Designing an antibody Fv against a Bacteroidales DUF3127 domain-containing protein

The target, a DUF3127 domain-containing protein (residues written without a prefix): MEIKGKIIAVLPVRDGIGKTSGNEWKSREFVLETEESRPQSVCLQLMNANIDRYAVETGMTVHVKFDISARQWDNRWFNTLTAWEVTVIKDKEDVQS

The starting Fv (heavy chain H:, light chain L:, each numbered sequentially): VH: QVQLQQSGADLVRPGASVKLSCTASGFTIANVFLHWVKQRPEQGLEWIGRILAKEGLIKYAPKFQDKATLTADTSSNTAYLQLSSLTSEDTAVYYCGRDSMFESWGQGTTLTVSS VL: DIVMTQSQKLMSTSVGDRVSITCKASQIVRLNVAWYQQKPGQSPKPLIYLASSRFTGVPDRFTGSGSGTDFTLTINNVQSDDLADYFCLQYYNKRSTFGAGTKLELK

In silico complex, binder last:
């Protein structure tokens, strides 16, 4: 799945231990506002090595490739959107090095 | 463990240039937005700019556009702040910081510009 | 650029008090405000991000509030260890800006 928009929030890295695998994990969440005439906020996460591979900053416009999965908790279903590719759409305010 | 280690204090003459360093451990510096700030005792914190070296993205505050040059060296995992045409106004403590939230701060480098 | 104004430069308080430090943005910055503590001779320490969320390890007596343009850092049950300068930061756009700071001292 793919989405394009402007990053409006970035959260600190969180960590934990997977209940089933027992492996350490790291996650960085970010919120993207879509470019539609009625913008929507979409929360995505970068996992593990992808945190270091893909930088995210408030004010960036990005194209994101992601997967969706759902989990059940307390009789409710929650979606998780996991980004596996983030491509920066450069704007005129940045200076090329 | 995430750390930013800055170069030691420096004393330079007016008109010279200086290059301050910020070395990362626990992450790859080229893959994050690395920010620089200036602090003078009565002036508070001033944002200088930030660099994402992997993408070649550099942003400066207007005040520093003709004063500062941001670079990074991936092989040494080090970011640099170069300051040119130094004056007494450049006497300050300079910090590097990781990401726009400044989740991690370097310890600071004191620069003194004196004749 | 977006100006962050901390109207109080110096505040005097006593241990156990509640103190509120304000920060006003010249433009709407949504929730994209952070707060830092700085003690003499030290680098800034992160306290709050996204206006109200505490960084890991920050005591719960530090709370942040506000949205849009008006933001507040509240310190409940002030401790002597809370003597420091406090700065707000907006990171809404690519050109982040800091408030001038508020110094907190004990009476």
């Amino acid at each position: 799945m793919e989405i394009k928009g402007k990053i409006i929030a970035v959260l600190p890295v969180r960590d934990g231990i997977g209940k089933t695998s027992g492996n350490e994990w790291k996650s960085r969440e970010f919120v993207l506002e879509t470019e539609e005439s009625r913008p929507q906020s979409v929360c995505l996460q970068l996992m593990n090595a992808n945190i270091d591979r893909y930088a995210v900053e408030t004010g960036m416009t990005v194209h994101v490739k992601f997967d969706i999965s759902a989990r059940q908790w307390d009789n409710r279903w929650f979606n998780t959107l996991t980004a596996w590719e983030v491509t920066v759409i450069k704007d005129k305010e940045d200076v090329q090095s | 463990q995430v750390q930013l280690q800055q170069s030691g204090a420096d004393l330079v003459r007016p008109g010279a240039s200086v290059k301050l360093s910020c070395t990362a451990s626990g992450f790859t510096i080229a893959n994050v937005f690395l920010h620089w700030v200036k602090q003078r005792p009565e002036q508070g914190l001033e944002w200088i700019g930030r660099i994402l070296a992997k993408e070649g993205l550099i942003k400066y505050a207007p005040k520093f556009q003709d004063k500062a040059t941001l670079t990074a060296d991936t092989s040494s995992n080090t970011a640099y702040l170069q300051l040119s045409s130094l004056t007494s106004e450049d006497t300050a403590v300079y910090y590097c910081g990781r990401d726009s939230m400044f989740e991690s701060w370097g310890q600071g480098t004191t620069l003194t510009v004196s004749s | 650029d977006i100006v962050m104004t901390q109207s109080q430069k110096l505040m005097s308080t006593s241990v156990g008090d509640r103190v509120s430090i304000t920060c006003k943005a010249s433009q709407i910055v949504r929730l994209n405000v952070a707060w830092y503590q700085q003690k003499p001779g030290q680098s800034p320490k992160p306290l709050i991000y996204l206006a109200s969320s505490r960084f890991t390890g920050v005591p719960d007596r530090f709370t942040g509030s506000g949205s849009g343009t008006d933001f507040t850092l509240t310190i409940n049950n002030v401790q002597s260890d809370d003597l420091a300068d406090y700065f707000c930061l907006q990171y809404y756009n690519k050109r982040s800006t800091f408030g001038a700071g508020t110094k907190l001292e004990l009476k």

All structures and binding effects were predicted by computation, and none was measured experimentally.

Trial 1. The mutations were H:Gly56Phe + H:Leu57Met + L:Tyr49Lys. In the starting design, H:Gly56 in CDR-H2 shared a backbone hydrogen bond with Ser97, H:Leu57 lay against Lys90 and Asp94, and the framework residue L:Tyr49 rested on Pro12. The predicted effect was strongly unfavorable for binding, and the start remained the running best. The variant could not be placed reliably on the target. Losing a flexible glycine or the ring against Pro12 may have been responsible.

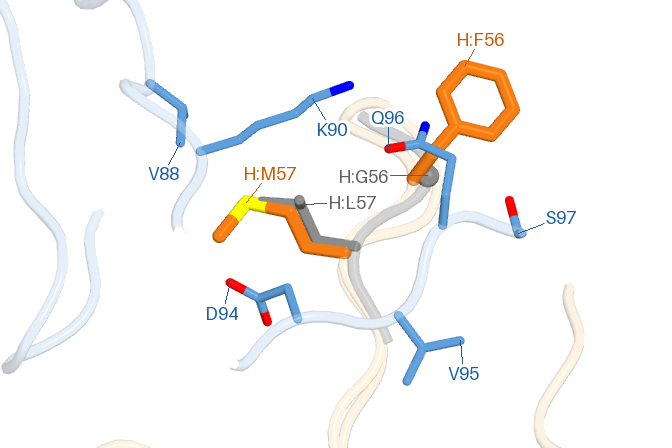
H:Leu57Met and H:Gly56Phe overlaid on the earlier pose, with old side chains gray, new ones orange, and target residues including Lys90, Asp94 and Ser97 blue. Throughout, dashed lines are the polar contacts of just the one model drawn; only those that persist from model to model count as bonds in the text.

Trial 2. H:Leu57Tyr + H:Glu103Ile changed the same leucine and a CDR-H3 glutamate that formed a salt bridge with Arg28. Following these mutations, the complex was predicted to be less stable, and they were dropped. The tyrosine lay against Val88 and Lys90, while the isoleucine only grazed Arg28. A new backbone hydrogen bond from H:Ser100 to Glu57 apparently did not repay the lost charge pair.

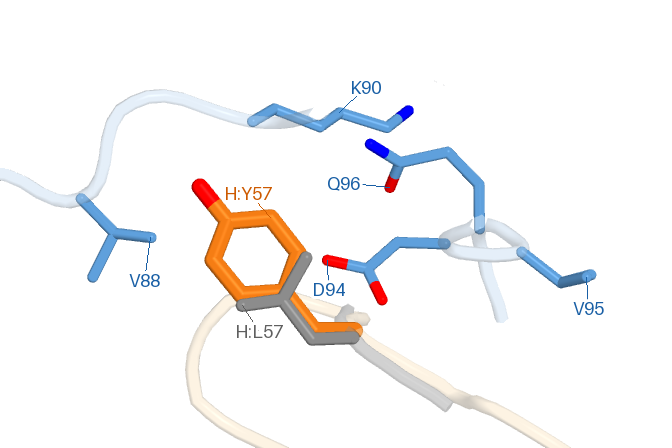
H:Leu57Tyr with target residues Val88, Lys90 and Asp94.

Trial 3. H:Asn31Gly + L:Tyr91Thr replaced a CDR-H1 asparagine that touched the helical Asp52 and hydrogen-bonded to its backbone, and a CDR-L3 tyrosine that brushed Thr58. The variant behaved as an improved binder in the prediction and became the running best. Neither new residue made much contact, but H:Arg98 gained a salt bridge with Asp52, and H:Glu103 reached Pro12 and the backbone of Val13. The smaller residues may have let CDR-H3 settle closer.

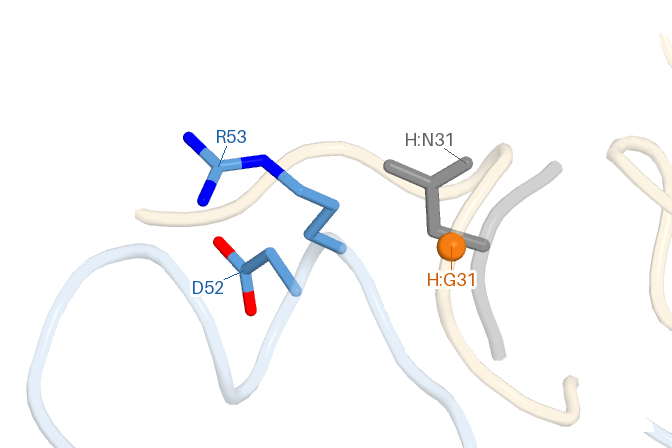
H:Asn31Gly with target residues Asp52 and Arg53.

Trial 4. Next came H:Glu55Lys + H:Met101Thr + L:Tyr92Trp. H:Met101 in CDR-H3 rested on Pro12, while H:Glu55 grazed Gln96 and L:Tyr92 grazed Thr58. The computed effect was favorable for binding, and all three were carried forward. The threonine touched both Leu11 and Pro12, the tryptophan brushed Ile8 and Thr58, and the lysine had no lasting partner. H:Asp99 also closed against Arg28, although H:Ile58 and L:Arg30 lost some packing. A compact side chain may suit the nonpolar Leu11 and Pro12, but its contribution was not isolated.

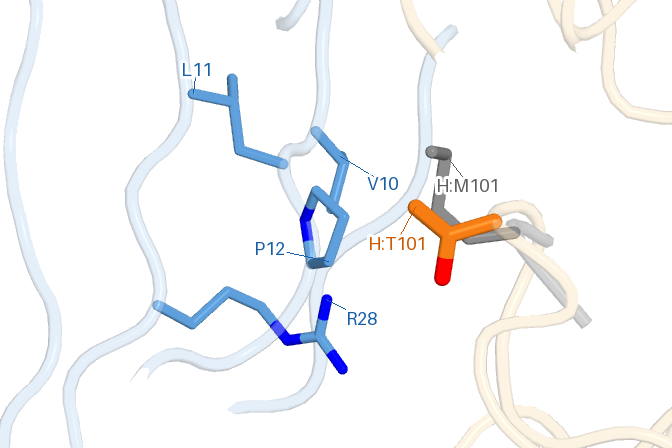
H:Met101Thr with target residues Val10, Leu11, Pro12 and Arg28.

Trial 5. H:Lys59Ile + L:Tyr49Arg replaced a CDR-H2 lysine hydrogen-bonded to the Glu93 backbone and the tyrosine covering Leu11 and Pro12. Following the change, the modelled complex was far less stable, and the pair was discarded. No dependable binding geometry emerged. An isoleucine side chain cannot donate a hydrogen bond, and arginine would bring charge to a nonpolar patch, so either could have contributed.

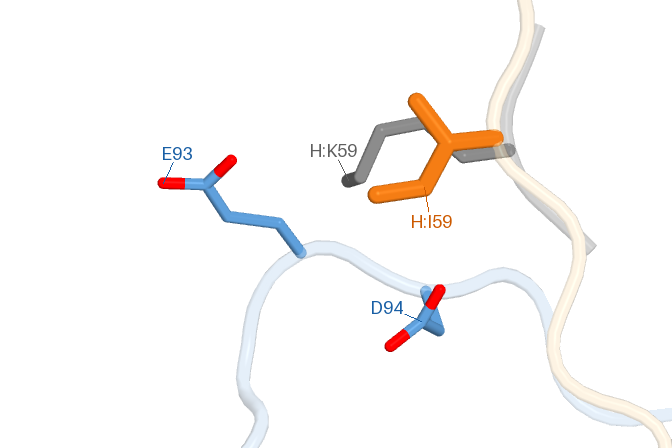
H:Lys59Ile overlaid on the earlier pose, with target residues Glu93 and Asp94.

Trial 6. The mutations were H:Phe33Ser + H:Ile58Leu + H:Asp99Tyr. H:Phe33 in CDR-H1 sat against Ala55, Val56, Glu57 and Met60, H:Ile58 skimmed Asp94 and Ser97, and H:Asp99 formed a salt bridge with Arg28. The variant was predicted to be a severely compromised binder and was not kept. The serine barely reached Glu57. The leucine met Val95 and Ser97, and the tyrosine lay on Arg28 and hydrogen-bonded to Asp52. These gains probably could not offset losing both the phenyl ring's broad contact and a salt bridge.

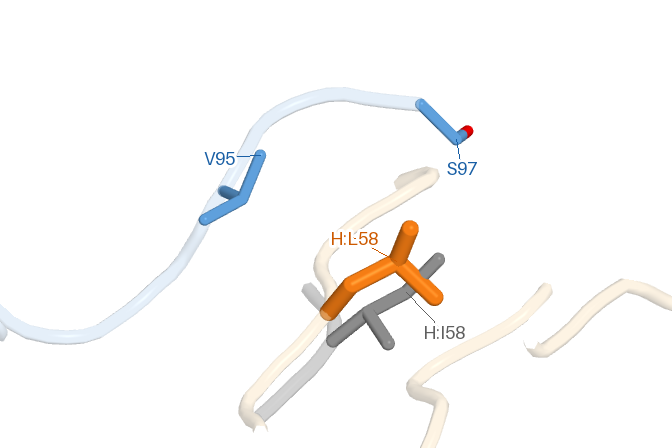
H:Ile58Leu with target residues Val95 and Ser97.

Trial 7. H:Leu57Arg + H:Arg98Asp altered the leucine lying against Asp94 and a CDR-H3 arginine that paired with Asp52 but sat near the like-charged Arg28. The predicted effect was unfavorable for binding, and the running best stood. The new arginine formed salt bridges with Asp91 and Asp94, but the aspartate found no partner, and H:Glu103 lost its hold on Pro12, Val13 and Arg28. Reversing a seemingly awkward charge may have disturbed the surrounding loop.

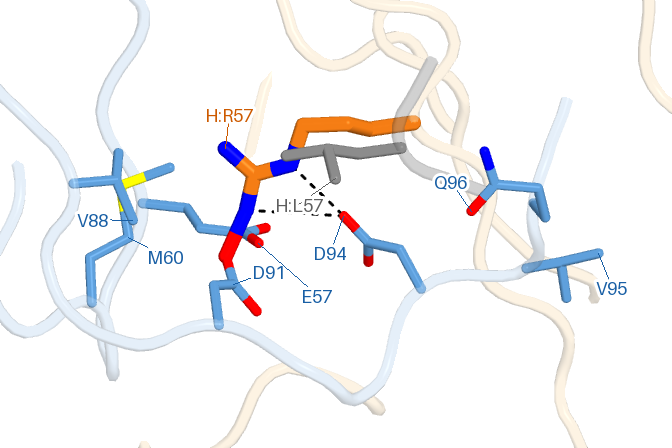
H:Leu57Arg with target residues including Asp91 and Asp94.

Trial 8. H:Arg98Phe + H:Asp99Trp + L:Leu50Met replaced the CDR-H3 residues paired with Asp52 and Arg28, respectively, and a CDR-L2 leucine on the strand residues Ala9 and Leu11. Following these mutations, the complex was computed to be less stable, and none was retained. The phenylalanine grazed Arg28, the tryptophan lay against Arg28 and Ala55, and the methionine kept the leucine's partners. Aromatic packing seemed a poor substitute for the charge pairs.

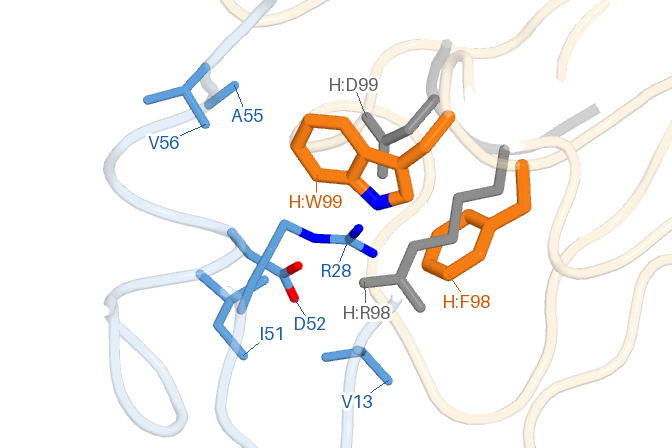
H:Asp99Trp and H:Arg98Phe with target residues including Arg28, Asp52 and Ala55.

Trial 9. H:Phe33Met + L:Arg30Val + L:Phe55His changed the ring spanning Ala55, Val56, Glu57 and Met60, a CDR-L1 arginine paired with Glu33, and a CDR-L2 ring on Pro12. The variant behaved as a much poorer binder in the model and was set aside. The histidine still met Pro12, but the methionine reached only Ala55 and Glu57, and the valine made no lasting contact. In CDR-L3, L:Arg95 gained a salt bridge with Glu93 as L:Lys94 lost one with Asp94. Thinner packing and the missing Glu33 pair were plausible causes.

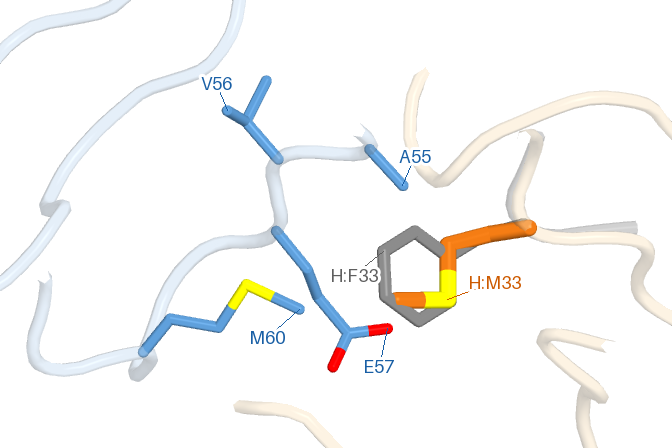
H:Phe33Met with target residues Ala55, Val56, Glu57 and Met60.

Trial 10. The mutations were H:Lys59Arg + L:Tyr49Lys + L:Lys94His. H:Lys59 bonded to the Glu93 backbone, L:Tyr49 covered Leu11 and Pro12, and L:Lys94 touched Gly59 and formed salt bridges with Glu57, Asp91 and Asp94. The expected effect was strongly unfavorable for binding, so nothing was carried forward. The structure was too uncertain for contacts to be read. A mostly neutral histidine would probably serve the acidic cluster poorly, and a positive charge had again replaced L:Tyr49.

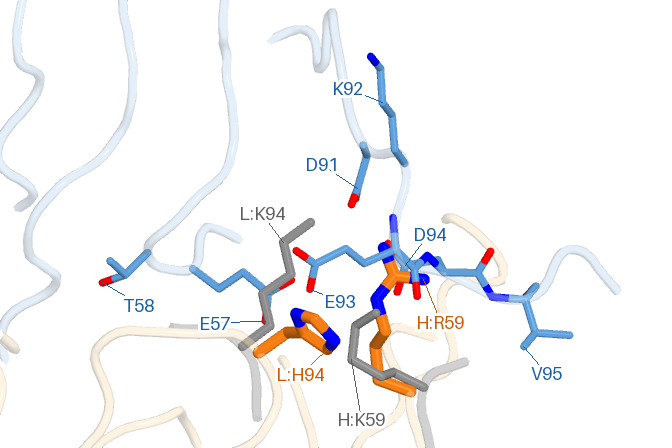
L:Lys94His and H:Lys59Arg overlaid on the earlier pose, with target residues including Glu57, Asp91, Glu93 and Asp94.

Trial 11. H:Arg50Asn + L:Arg30Ser + L:Leu50Lys replaced a CDR-H2 arginine paired with Glu57 and Asp94, the arginine paired with Glu33, and the leucine on Ala9 and Leu11. Following them, the predicted complex was far less stable, and the running best was unchanged. No trustworthy placement was found. The likely costs were the removed salt bridges and a charge facing nonpolar strand residues.

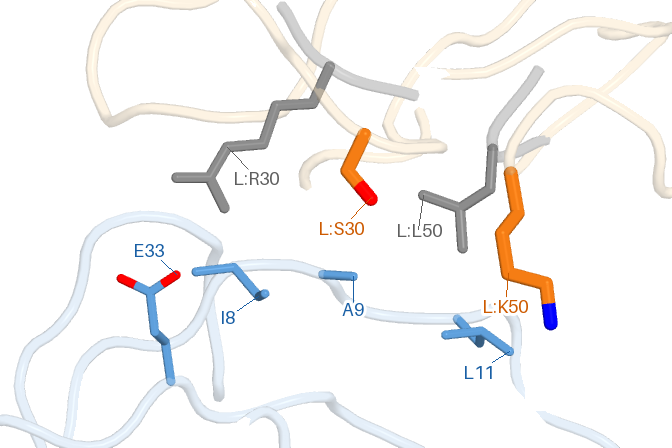
L:Leu50Lys and L:Arg30Ser with target residues Ile8, Ala9, Leu11 and Glu33.

Trial 12. H:Leu57Met + L:Leu31Ile + L:Ser53Gly changed the leucine against Asp94 and residues in CDR-L1 and CDR-L2 that had no persistent target contact. The variant was predicted to be an improved binder and became the running best. The methionine lay along both Asp91 and Asp94, while the light-chain positions still had no partners. A flexible, unbranched side chain may fit this target loop well, although indirect effects of the other mutations could not be excluded.

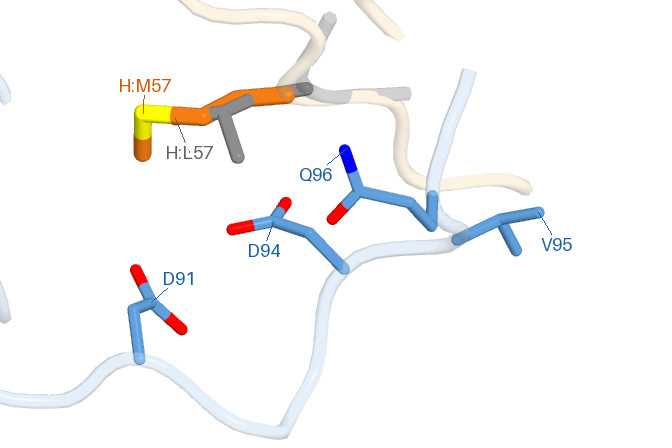
H:Leu57Met with target residues Asp91, Asp94, Val95 and Gln96.

Trial 13. H:Arg50Lys + L:Asn32Glu + L:Phe55Tyr altered the arginine bridging Glu57 and Asp94, a CDR-L1 asparagine hydrogen-bonded to the Ile8 backbone, and a ring on Pro12. The computed effect was strongly unfavorable for binding, and the set was rejected. Its contacts could not be assigned reliably. Glutamate lacks the amide's hydrogen-bond donor, and lysine may span two acids less well than arginine, but these explanations remained conjecture.

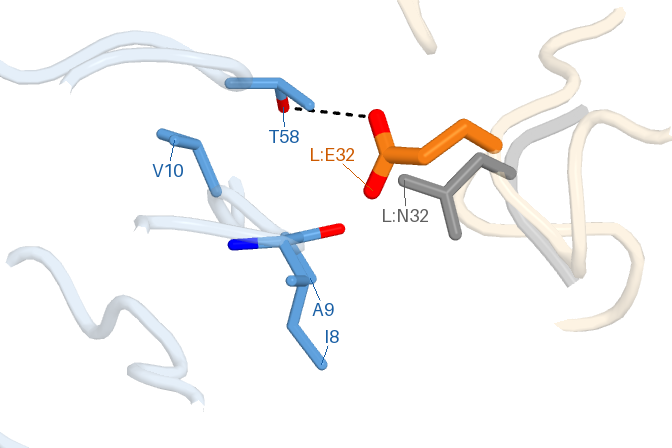
L:Asn32Glu with target residues Ile8, Ala9, Val10 and Thr58.

Trial 14. H:Thr28Asn + L:Arg95Pro replaced a CDR-H1 threonine whose backbone bonded to Asp52 and a CDR-L3 arginine with no lasting partner. Following these mutations, the modelled complex was about equally stable, and the running best stayed. The asparagine kept the bond, as suits a main-chain interaction. H:Lys54 gained a hydrogen bond to the Arg53 backbone and L:Trp92 settled on Thr58, while H:Lys59 lost a salt bridge with Glu93 and L:Lys94 lost packing against Glu57 and Gly59. Gains and losses may have cancelled.

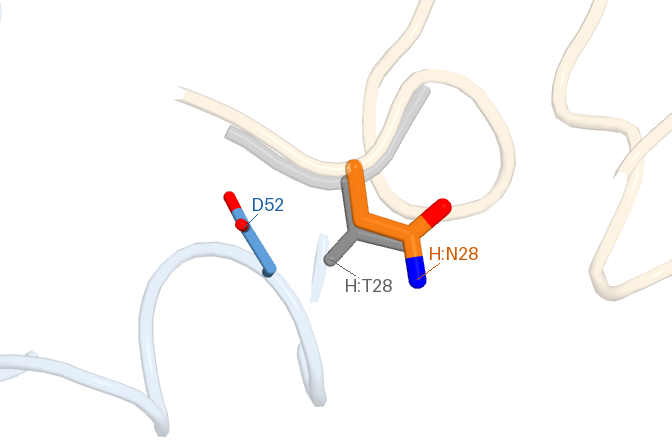
H:Thr28Asn with target residue Asp52.

Trial 15. H:Thr28Asn + H:Ile29Val + L:Arg95Pro repeated that pair and shortened a CDR-H1 isoleucine that did not engage the target. In the prediction, the variant behaved as a binder roughly equivalent to the running best, and it was not adopted. The valine found no partner either, and the same contacts were exchanged as before, suggesting that the missing methyl group mattered little.

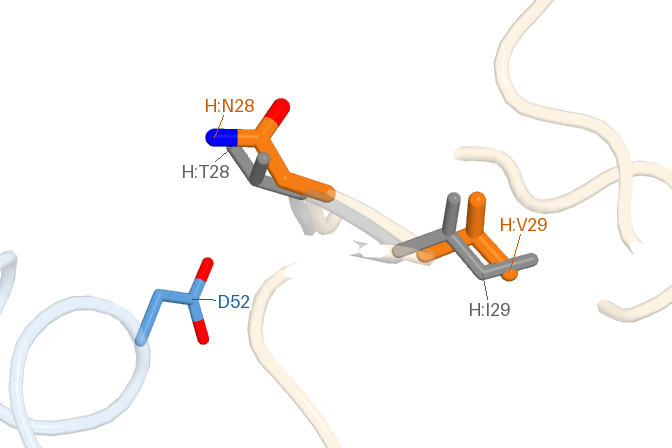
H:Thr28Asn and H:Ile29Val with target residue Asp52.

Trial 16. The mutations were H:Met57Gln + H:Glu103Asp + L:Arg30Asn. H:Met57 lay along Asp91 and Asp94, H:Glu103 engaged Pro12, Val13 and Arg28, and L:Arg30 paired with Glu33. The predicted effect was strongly unfavorable for binding, and all were dropped. Neither new amide held the target, the aspartate only grazed the glutamate's partners, and CDR-H1 lost contacts with Asp52 and Val56. Aspartate kept the charge but apparently lacked the reach, one of several possible costs.

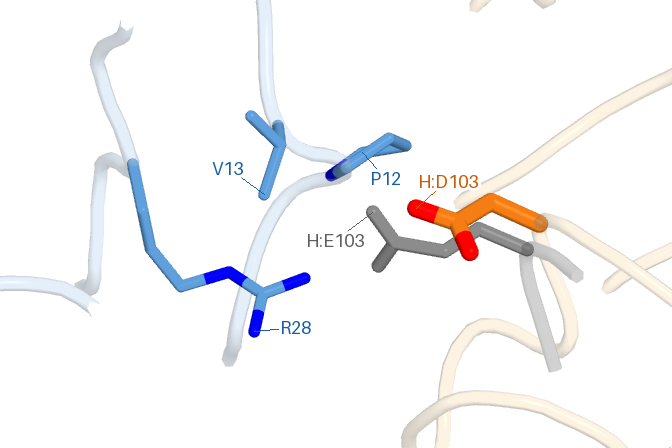
H:Glu103Asp with target residues Pro12, Val13 and Arg28.

Trial 17. H:Leu52Ile + H:Met57Phe + L:Arg30Glu changed a CDR-H2 leucine on Ala55, the methionine along Asp91 and Asp94, and the partner of Glu33. Following them, the complex was predicted to be far less stable, and the running best held. The isoleucine kept Ala55, the phenylalanine met Asp94 and Gln96, and the glutamate had no stable contact. H:Gly31 and H:Gly56 gained backbone hydrogen bonds, but L:Trp92 left Ile8. Turning attraction to Glu33 into possible repulsion probably contributed.

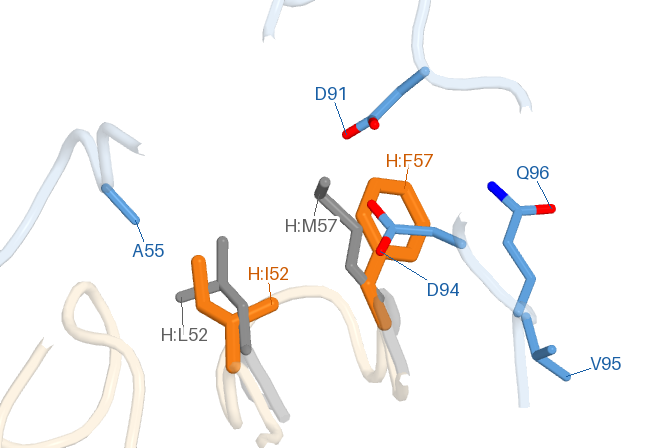
H:Met57Phe and H:Leu52Ile with target residues including Ala55, Asp91, Asp94 and Gln96.

Trial 18. H:Ile29Val + L:Arg95Pro changed two residues without persistent target contacts. The variant was computed to bind about as well as the running best and was not kept. Neither new residue engaged the target. The shifts at L:Trp92, H:Lys59 and L:Lys94 seen in trials 14 and 15 recurred, pointing to the shared proline as their likely source.

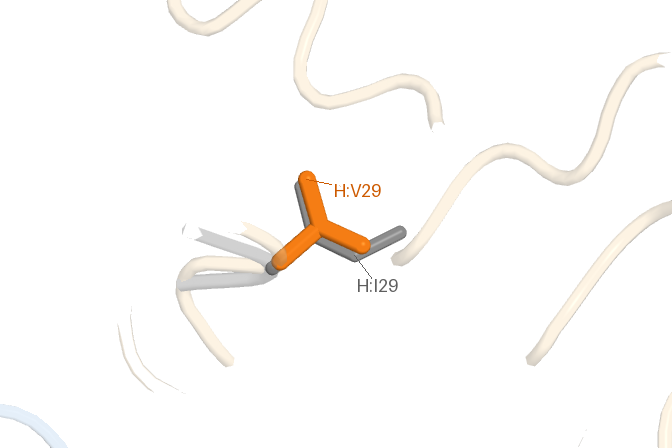
H:Ile29Val, with no target residue near enough to be drawn.

The overall best was the design from trial 12, predicted to bind far better than the start. It carried H:Asn31Gly + H:Glu55Lys + H:Leu57Met + H:Met101Thr + L:Leu31Ile + L:Ser53Gly + L:Tyr91Thr + L:Tyr92Trp, and its interface was modelled with confidence.

Its sequence: VH: QVQLQQSGADLVRPGASVKLSCTASGFTIAGVFLHWVKQRPEQGLEWIGRILAKKGMIKYAPKFQDKATLTADTSSNTAYLQLSSLTSEDTAVYYCGRDSTFESWGQGTTLTVSS VL: DIVMTQSQKLMSTSVGDRVSITCKASQIVRINVAWYQQKPGQSPKPLIYLASGRFTGVPDRFTGSGSGTDFTLTINNVQSDDLADYFCLQTWNKRSTFGAGTKLELK

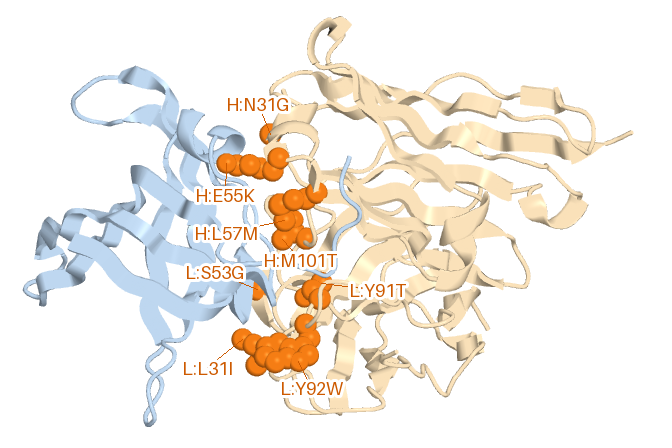
The whole final complex, with the target pale blue, the binder pale orange, and side chains that differ from the start as orange spheres.

The predictions favored a binder that matched the target's charges patch by patch. H:Arg50, H:Lys59 and L:Lys94 supplied positive charge to Glu57, Asp91, Glu93 and Asp94, and L:Arg30 paired with Glu33. Arg28 was best met by acids, H:Asp99 and the longer H:Glu103. The nonpolar surfaces favored an aromatic H:Phe33 against Ala55, Val56 and Met60, and uncharged cover from Ala9 to Pro12 by L:Tyr49, L:Leu50, L:Phe55 and a compact H:Thr101. Beside them, the amide of L:Asn32 held the Ile8 backbone.

The predicted gains left the charged anchors and those aromatic rings in place, and came with small residues at H:31 and L:91, threonine at H:101, tryptophan at L:92 and methionine at H:57. Because mutations always came in groups, these preferences remained inferences. The predictions argued against positive charge at L:49 or L:50, removing the ring at H:33, shortening H:Glu103, replacing H:Arg98, and giving up established salt bridges for extra bulk.